# Sequence variation in an antibody Fv against an Rrf2 family transcriptional regulator

The target is an Rrf2 family transcriptional regulator from Synergistota.

Target sequence: MAKVAGFSEATYIGLHAMVLIAQKNGERISIRDMAEAMCVSEAHLAKVVMRLAHTGLISTTRGPGGGAVLAKKPKEISFLDIVEAIEGPLENSNCVFGKSKCSHNECIFGDFLVKMTKEAKEWLRSKTLDGFLKKT

Starting design, VH and VL, each numbered sequentially along its chain: VH: EVQLVESGGGLIQPGGSLRLSCAASGLDIDDYGMSWVRQAPGKGLEWVSVLYRAGDTYYAGSVKGRFTISRDNSKNTLYLQMNSLRAEDTAVYYCARLLAVTIFYVWGQGTTVTVSS VL: DIQMTQSPSSLSASVGDRVTITCRASQSFDFGANWYQQKPGKAPKLLIYATDRLNSGVPSRFSGSGSGTDFTLTISSLQPEDFATYYCQQSDYRNNFTFGPGTKVDIK

Nothing here was tested in the laboratory: the structures, and every effect on binding, are a model's predictions.

## CDR-H2 and the light-chain loops

The first variant combines VH R53P in CDR-H2 with VL D30N in CDR-L1 and VL Y93S and N95D in CDR-L3. Predicted binding is much weaker, and the starting design remains the working design. There, VH R53 hydrogen-bonds to the backbone of target R125, VL D30 hydrogen-bonds to T60, VL Y93 packs on S59 and VL N95 hydrogen-bonds to K72. The variant's pose is too uncertain to show what replaces these contacts. Proline's side chain cannot hydrogen-bond, which may be part of the problem, but the four substitutions cannot be separated.

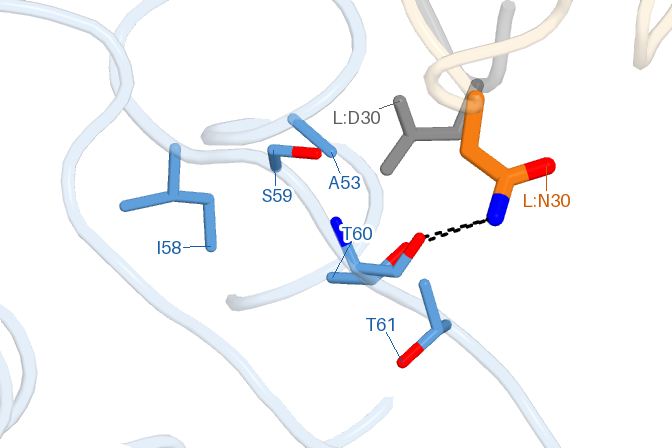
VL D30N near target S59 and T60, with the old side chain in gray, the new one in orange and the target's residues in blue. These views use one predicted model apiece and draw its polar contacts as dashes; the description keeps to bonds found in a majority of the models.

The next variant carries VH Y52R and Y58L in CDR-H2 and VL D30L in CDR-L1. It is predicted to bind far worse, so none of the three is kept. In the working design VH Y52 packs on target E76, VH Y58 makes only slight contact with K73 and E76, and VL D30 hydrogen-bonds to T60 on a strand. The new complex is not modelled reliably enough to read its contacts. Leucine cannot form the hydrogen bonds that aspartate makes with T60, a likely but unisolated cost.

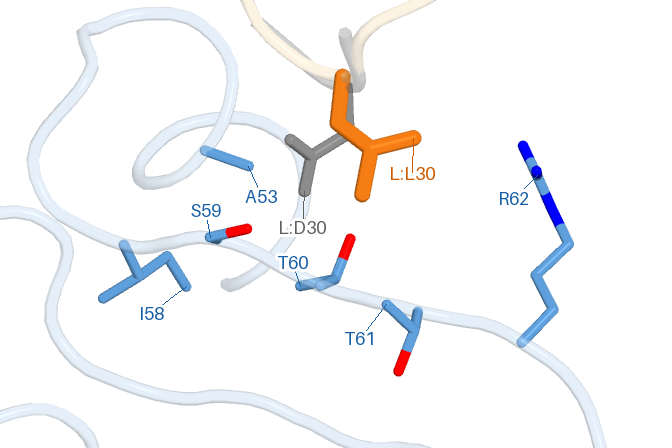
VL D30L beside target S59 and T60.

VL R53M, in CDR-L2, is a single substitution. Predicted binding is about the same, and the working design keeps R53. That arginine hydrogen-bonds to the backbone of target I86 but sits close to R51, another positive charge. M53 gives up the hydrogen bond and packs on R51 instead. Losing a polar contact while relieving a charge clash may roughly balance out.

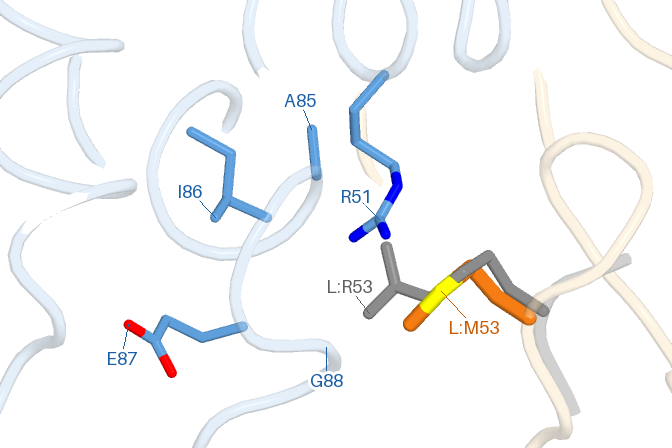
VL R53M near target R51 and I86.

VH Y52W also stands alone, exchanging one CDR-H2 aromatic for another. It is predicted to bind worse, and Y52 stays. The tyrosine packs on target E76, on a helix, whereas the tryptophan only grazes E76 and K72. VH V101 gains packing on G56, evidently without making up the difference. The bulkier, less polar ring probably fits this charged surface less well.

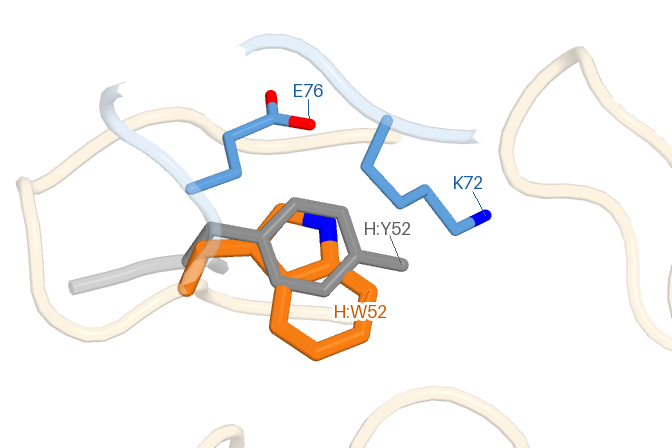
VH Y52W near target K72 and E76.

## CDR-H3, CDR-H1 and the S59 strand

This variant pairs VH A100S and Y105D in CDR-H3 with VL Y93G and N95T in CDR-L3. Predicted binding falls sharply, and all four are dropped. In the working design VH A100 packs on target A85, VH Y105 on P89 and VL Y93 on S59, while VL N95 hydrogen-bonds to K72. No trustworthy arrangement emerges for the new side chains. Glycine has no side chain with which to replace tyrosine's contacts at S59, which may contribute.

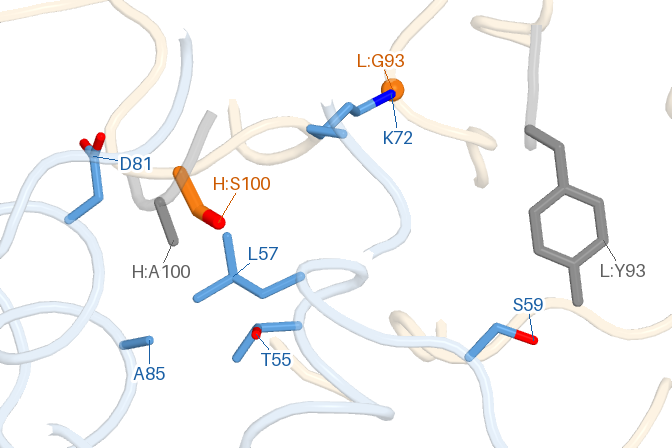
VH A100S and VL Y93G, laid onto the earlier design's pose, near target A85 and S59.

VH D31Q in CDR-H1 is now combined with VL D30T and G32N in CDR-L1. The variant is predicted to bind worse and is not carried forward. VH D31 forms a salt bridge with target R125; Q31 still packs there and hydrogen-bonds, but lacks the negative charge, a plausible source of loss. VL T30 makes no lasting contact in place of D30's hydrogen bonds to T60. N32 packs on H54 where G32 had a backbone-to-backbone hydrogen bond. Nearby, VH Y32 loses its packing on L80, and VL F31 loses G56 and A71.

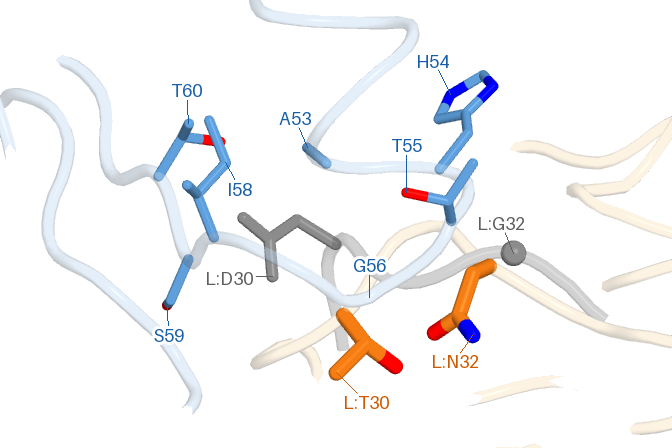
VL D30T and G32N near target H54, S59 and T60.

The next three substitutions are VH Y32Q in CDR-H1, VH Y105R in CDR-H3 and VL Y93N in CDR-L3. Together they give weaker predicted binding, and the working design is unchanged. On the heavy chain the new contacts look favorable: Q32 keeps its packing on target L80 and adds a hydrogen bond to E84, while R105 stays on P89 and forms a salt bridge with E91. Against that, VH R97 loses its salt bridge with E84, and VL N93 no longer holds S59. The smaller side chain at VL 93 may explain part of the deficit.

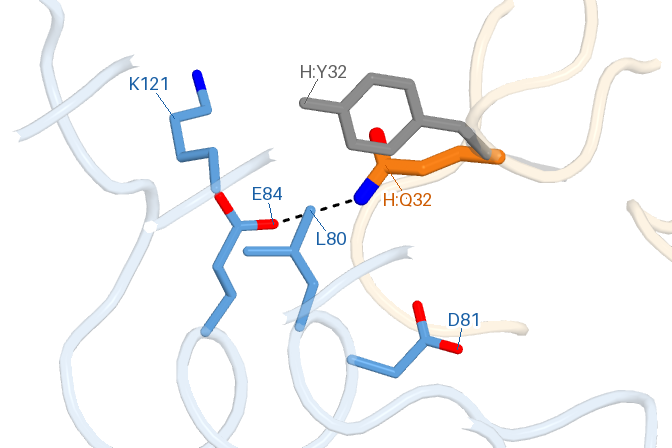
VH Y32Q near target L80 and E84.

## CDR-L2 near P89 and the neighboring loops

VL N55Q lengthens a polar side chain in CDR-L2. Predicted binding is stronger, and Q55 enters the working design. The substitution stands alone, so the effect belongs to it, yet its own contact hardly changes: both residues only brush target P89. Elsewhere VL S91 gains a hydrogen bond to K72 and VL Y93 packs on A71, while VH V101 loses its packing on K72. These small shifts do not clearly explain the gain.

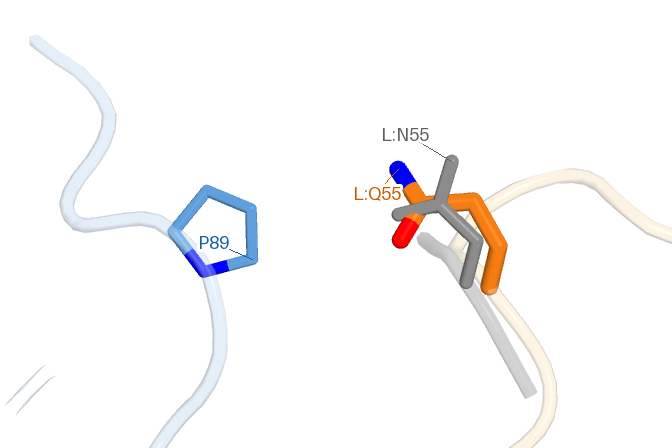
VL N55Q beside target P89.

With Q55 in place, a variant joins VH R53S in CDR-H2, VH T102A in CDR-H3, VL F29I in CDR-L1 and VL N96L in CDR-L3. It is predicted to bind far worse, and none is retained. VH S53 loses the hydrogen bond to the backbone of target R125, and VH A102 loses the one to the backbone of T55. VL I29 loses a hydrogen bond from its own backbone to S59, and L96 gives up a slight contact with K72. VH V101 gains packing on L57 and K72, but this does not compensate. Alanine's lack of a hydroxyl plausibly accounts for the loss at T55.

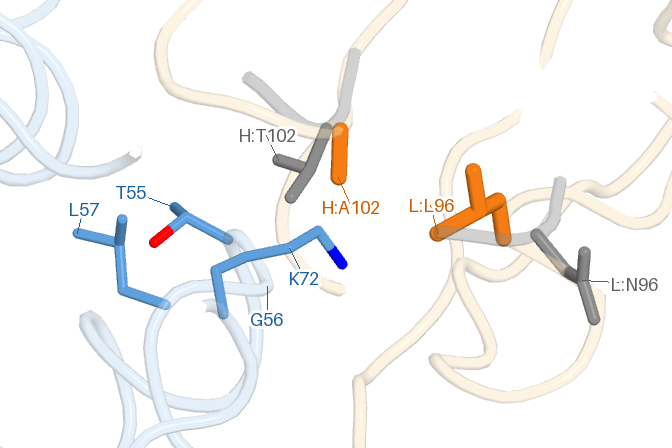
VH T102A and VL N96L near target T55, G56 and K72.

Two large CDR-H3 and CDR-H1 changes, VH L99W and D31W, are tried with VH Y105M, also in CDR-H3. Predicted binding is much weaker, and the working design stands. There, L99 packs on target E84 and P89, D31 pairs with R125, and Y105 packs on P89 and hydrogen-bonds to E91. The model does not settle on a dependable pose for the variant. Tryptophan at 31 removes the charge that complements R125, a probable but not separable cost.

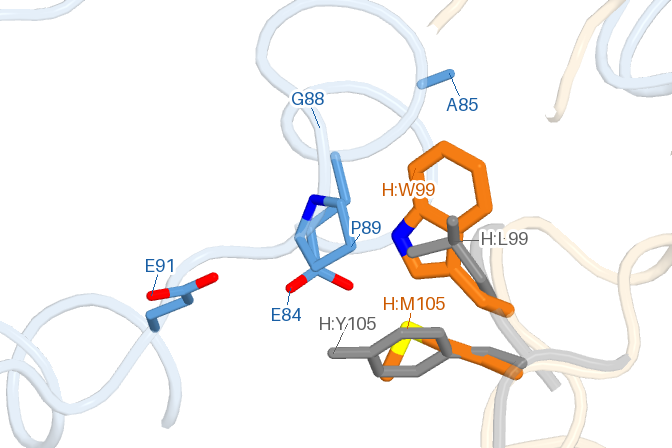
VH L99W and Y105M near target E84, P89 and E91.

The following variant holds VH R53S in CDR-H2, VL Q55N in CDR-L2, and VL Y93S and R94P in CDR-L3. It is predicted to bind worse; Q55 and the other three original residues stay. VH S53 again fails to reach target R125, most likely because its side chain is shorter. VL N55 and S93 make no lasting contact, and P94 packs on K72 but loses a backbone-to-backbone hydrogen bond with A71. VH D56, V101 and I103 gain packing on E76, K72 and T55 respectively, while VH A54 leaves K75.

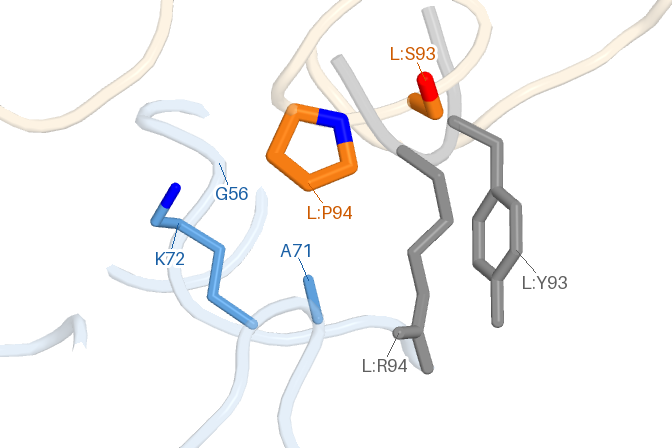
VL R94P and Y93S near target A71 and K72, with the old binder laid onto the new pose.

## The lysine patch and the helix ends

VH A54Y puts a large aromatic in CDR-H2. Predicted binding is weaker, and A54 remains. Alanine packs on target K75; tyrosine instead hydrogen-bonds to the backbone of R125 and packs on T128. The contact list alone would not foretell a loss, but the bulkier side chain may disturb a close fit at K75.

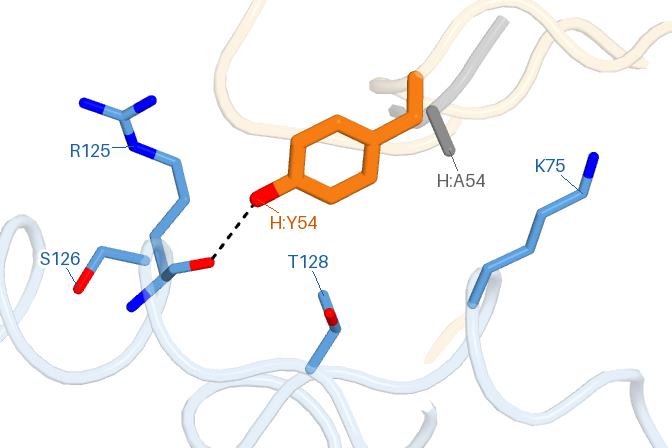
VH A54Y near target K75, R125 and T128.

Next come VH D56Q in CDR-H2, VH L99Y in CDR-H3, VL G32L in CDR-L1 and VL T51L in CDR-L2. Predicted binding drops by a large margin, and nothing is carried forward. The working design uses VH D56 for a salt bridge with target K75, VH L99 for packing on E84 and P89, and VL G32 and T51 for hydrogen bonds to H54. The variant's own contacts cannot be read with confidence. Glutamine is uncharged and cannot replace the salt bridge, one likely contributor among four.

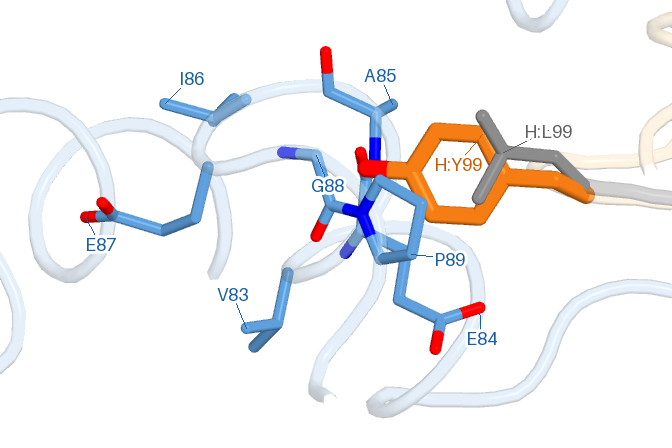
VH L99Y, laid onto the earlier design's pose, near target E84, G88 and P89.

Another combination brings VH A54G in CDR-H2, VH V101N in CDR-H3, VL G32L in CDR-L1 and VL N96E in CDR-L3. It is predicted to bind far worse, leaving the working design as it is. VH A54 packs on target K75, V101 lightly touches L57, K72, E76 and D81, VL G32 bonds backbone to backbone with H54, and VL N96 skims K72. The modelled pose is again too doubtful to interpret. Asparagine is a polar replacement for valine beside L57, which may be unfavorable, though any of the four could matter.

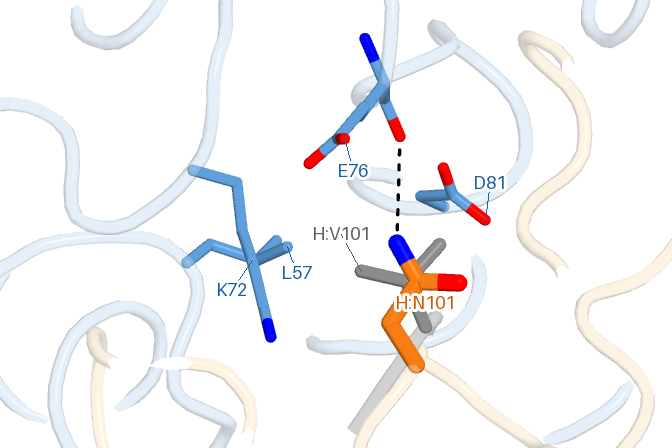
VH V101N near target L57, K72, E76 and D81.

## CDR-H3 at P89, CDR-L1 and CDR-L2

VH L99F in CDR-H3 is joined by VL D30S in CDR-L1 and VL N96R in CDR-L3. Predicted binding is stronger, and all three enter the working design. F99 keeps target E84 and P89 and adds G88, while S30 hydrogen-bonds to T60 and its backbone. R96 makes no lasting contact. VH V101 gains L57 and K72, and VL T51 gains H54; VH R97 loses its salt bridge with E84, and T55 loses packing from VH T102 and VL A50. Phenylalanine's larger nonpolar surface may suit P89, but the gain belongs to the set.

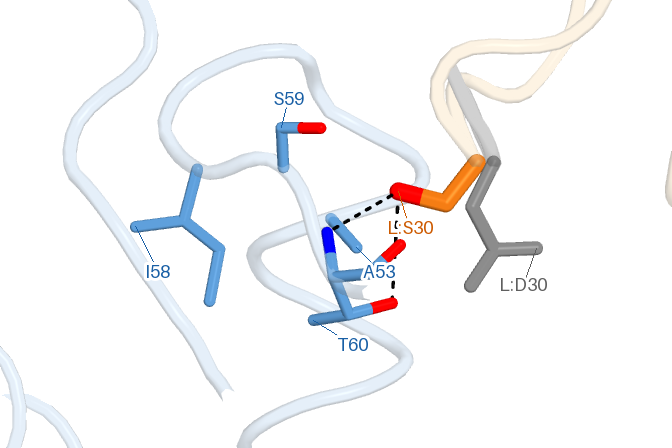
VL D30S near target S59 and T60.

The last variant adds VH G33S in CDR-H1, VL F29T in CDR-L1, VL R53M in CDR-L2 and VL Y93D in CDR-L3. It is predicted to bind better, and all four are kept. VH S33, like G33, has no lasting target contact, and VL T29 loses the backbone hydrogen bond to S59. VL M53 packs on target R51, and D93 packs on A71. VH Y52 now also packs on K72, and the backbones of VH A54 and D56 hydrogen-bond to E76. VH Y58 loses its bond to K73, and VL S30 keeps only the one to T60's backbone. Removing a positive charge beside R51 may help, although R53M alone makes no clear difference earlier.

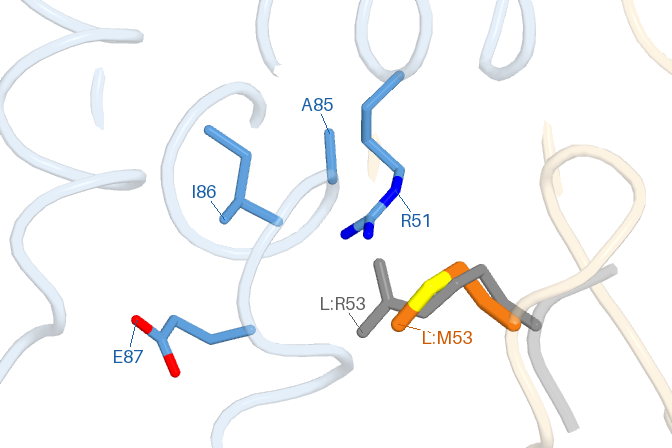
VL R53M near target R51 and I86.

## The assembled interface

This last working design is the best overall, with far stronger predicted binding than the starting design.

Final design, VH and VL: VH: EVQLVESGGGLIQPGGSLRLSCAASGLDIDDYSMSWVRQAPGKGLEWVSVLYRAGDTYYAGSVKGRFTISRDNSKNTLYLQMNSLRAEDTAVYYCARLFAVTIFYVWGQGTTVTVSS VL: DIQMTQSPSSLSASVGDRVTITCRASQSTSFGANWYQQKPGKAPKLLIYATDMLQSGVPSRFSGSGSGTDFTLTISSLQPEDFATYYCQQSDDRNRFTFGPGTKVDIK

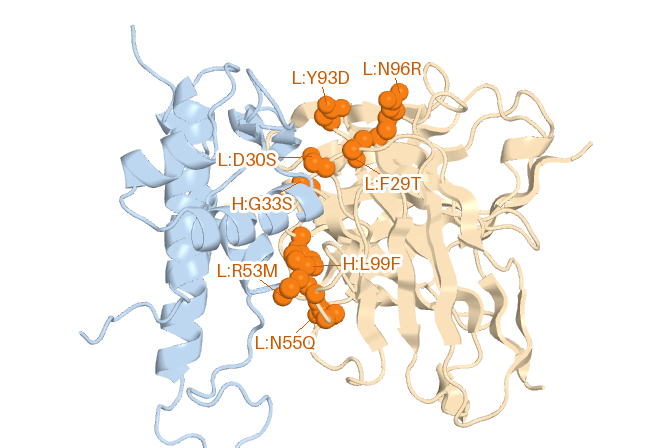
The whole final complex, with the target in pale blue, the binder in pale orange and the side chains that differ from the start as orange spheres.

## What this target wants from a binder

The predictions favor a heavy chain that matches the target's charges. Acidic side chains suit VH 31, opposite R125, and VH 56, opposite K73 and K75; VH R53 reaches the backbone of R125. Variants that replace these residues all do worse, though always in combination. The clearest evidence in CDR-H2 comes from single substitutions: tyrosine is preferred to tryptophan at VH 52, and alanine to tyrosine at VH 54.

In CDR-H3, a nonpolar side chain suits VH 99 against P89. Phenylalanine appears in a better combination, tryptophan and tyrosine in much worse ones. VH T102, with its hydroxyl near T55, and VH Y105, against P89 and E91, are also worth keeping.

On the light chain, glutamine at VL 55 is the one gain tied to a single substitution. Glycine at VL 32 keeps its backbone bond to H54, and both replacements tried there accompany losses. Serine at VL 30 can hydrogen-bond at T60, while asparagine, leucine and threonine appear only in weaker variants. VL 53 tolerates methionine. VL 93 is less settled: serine, glycine and asparagine accompany losses, yet aspartate belongs to the best design.

What to avoid, on these predictions, is extra bulk at VH 52 and 54, loss of the acidic charges facing R125 and the lysines, and several changes at once to residues already holding the target.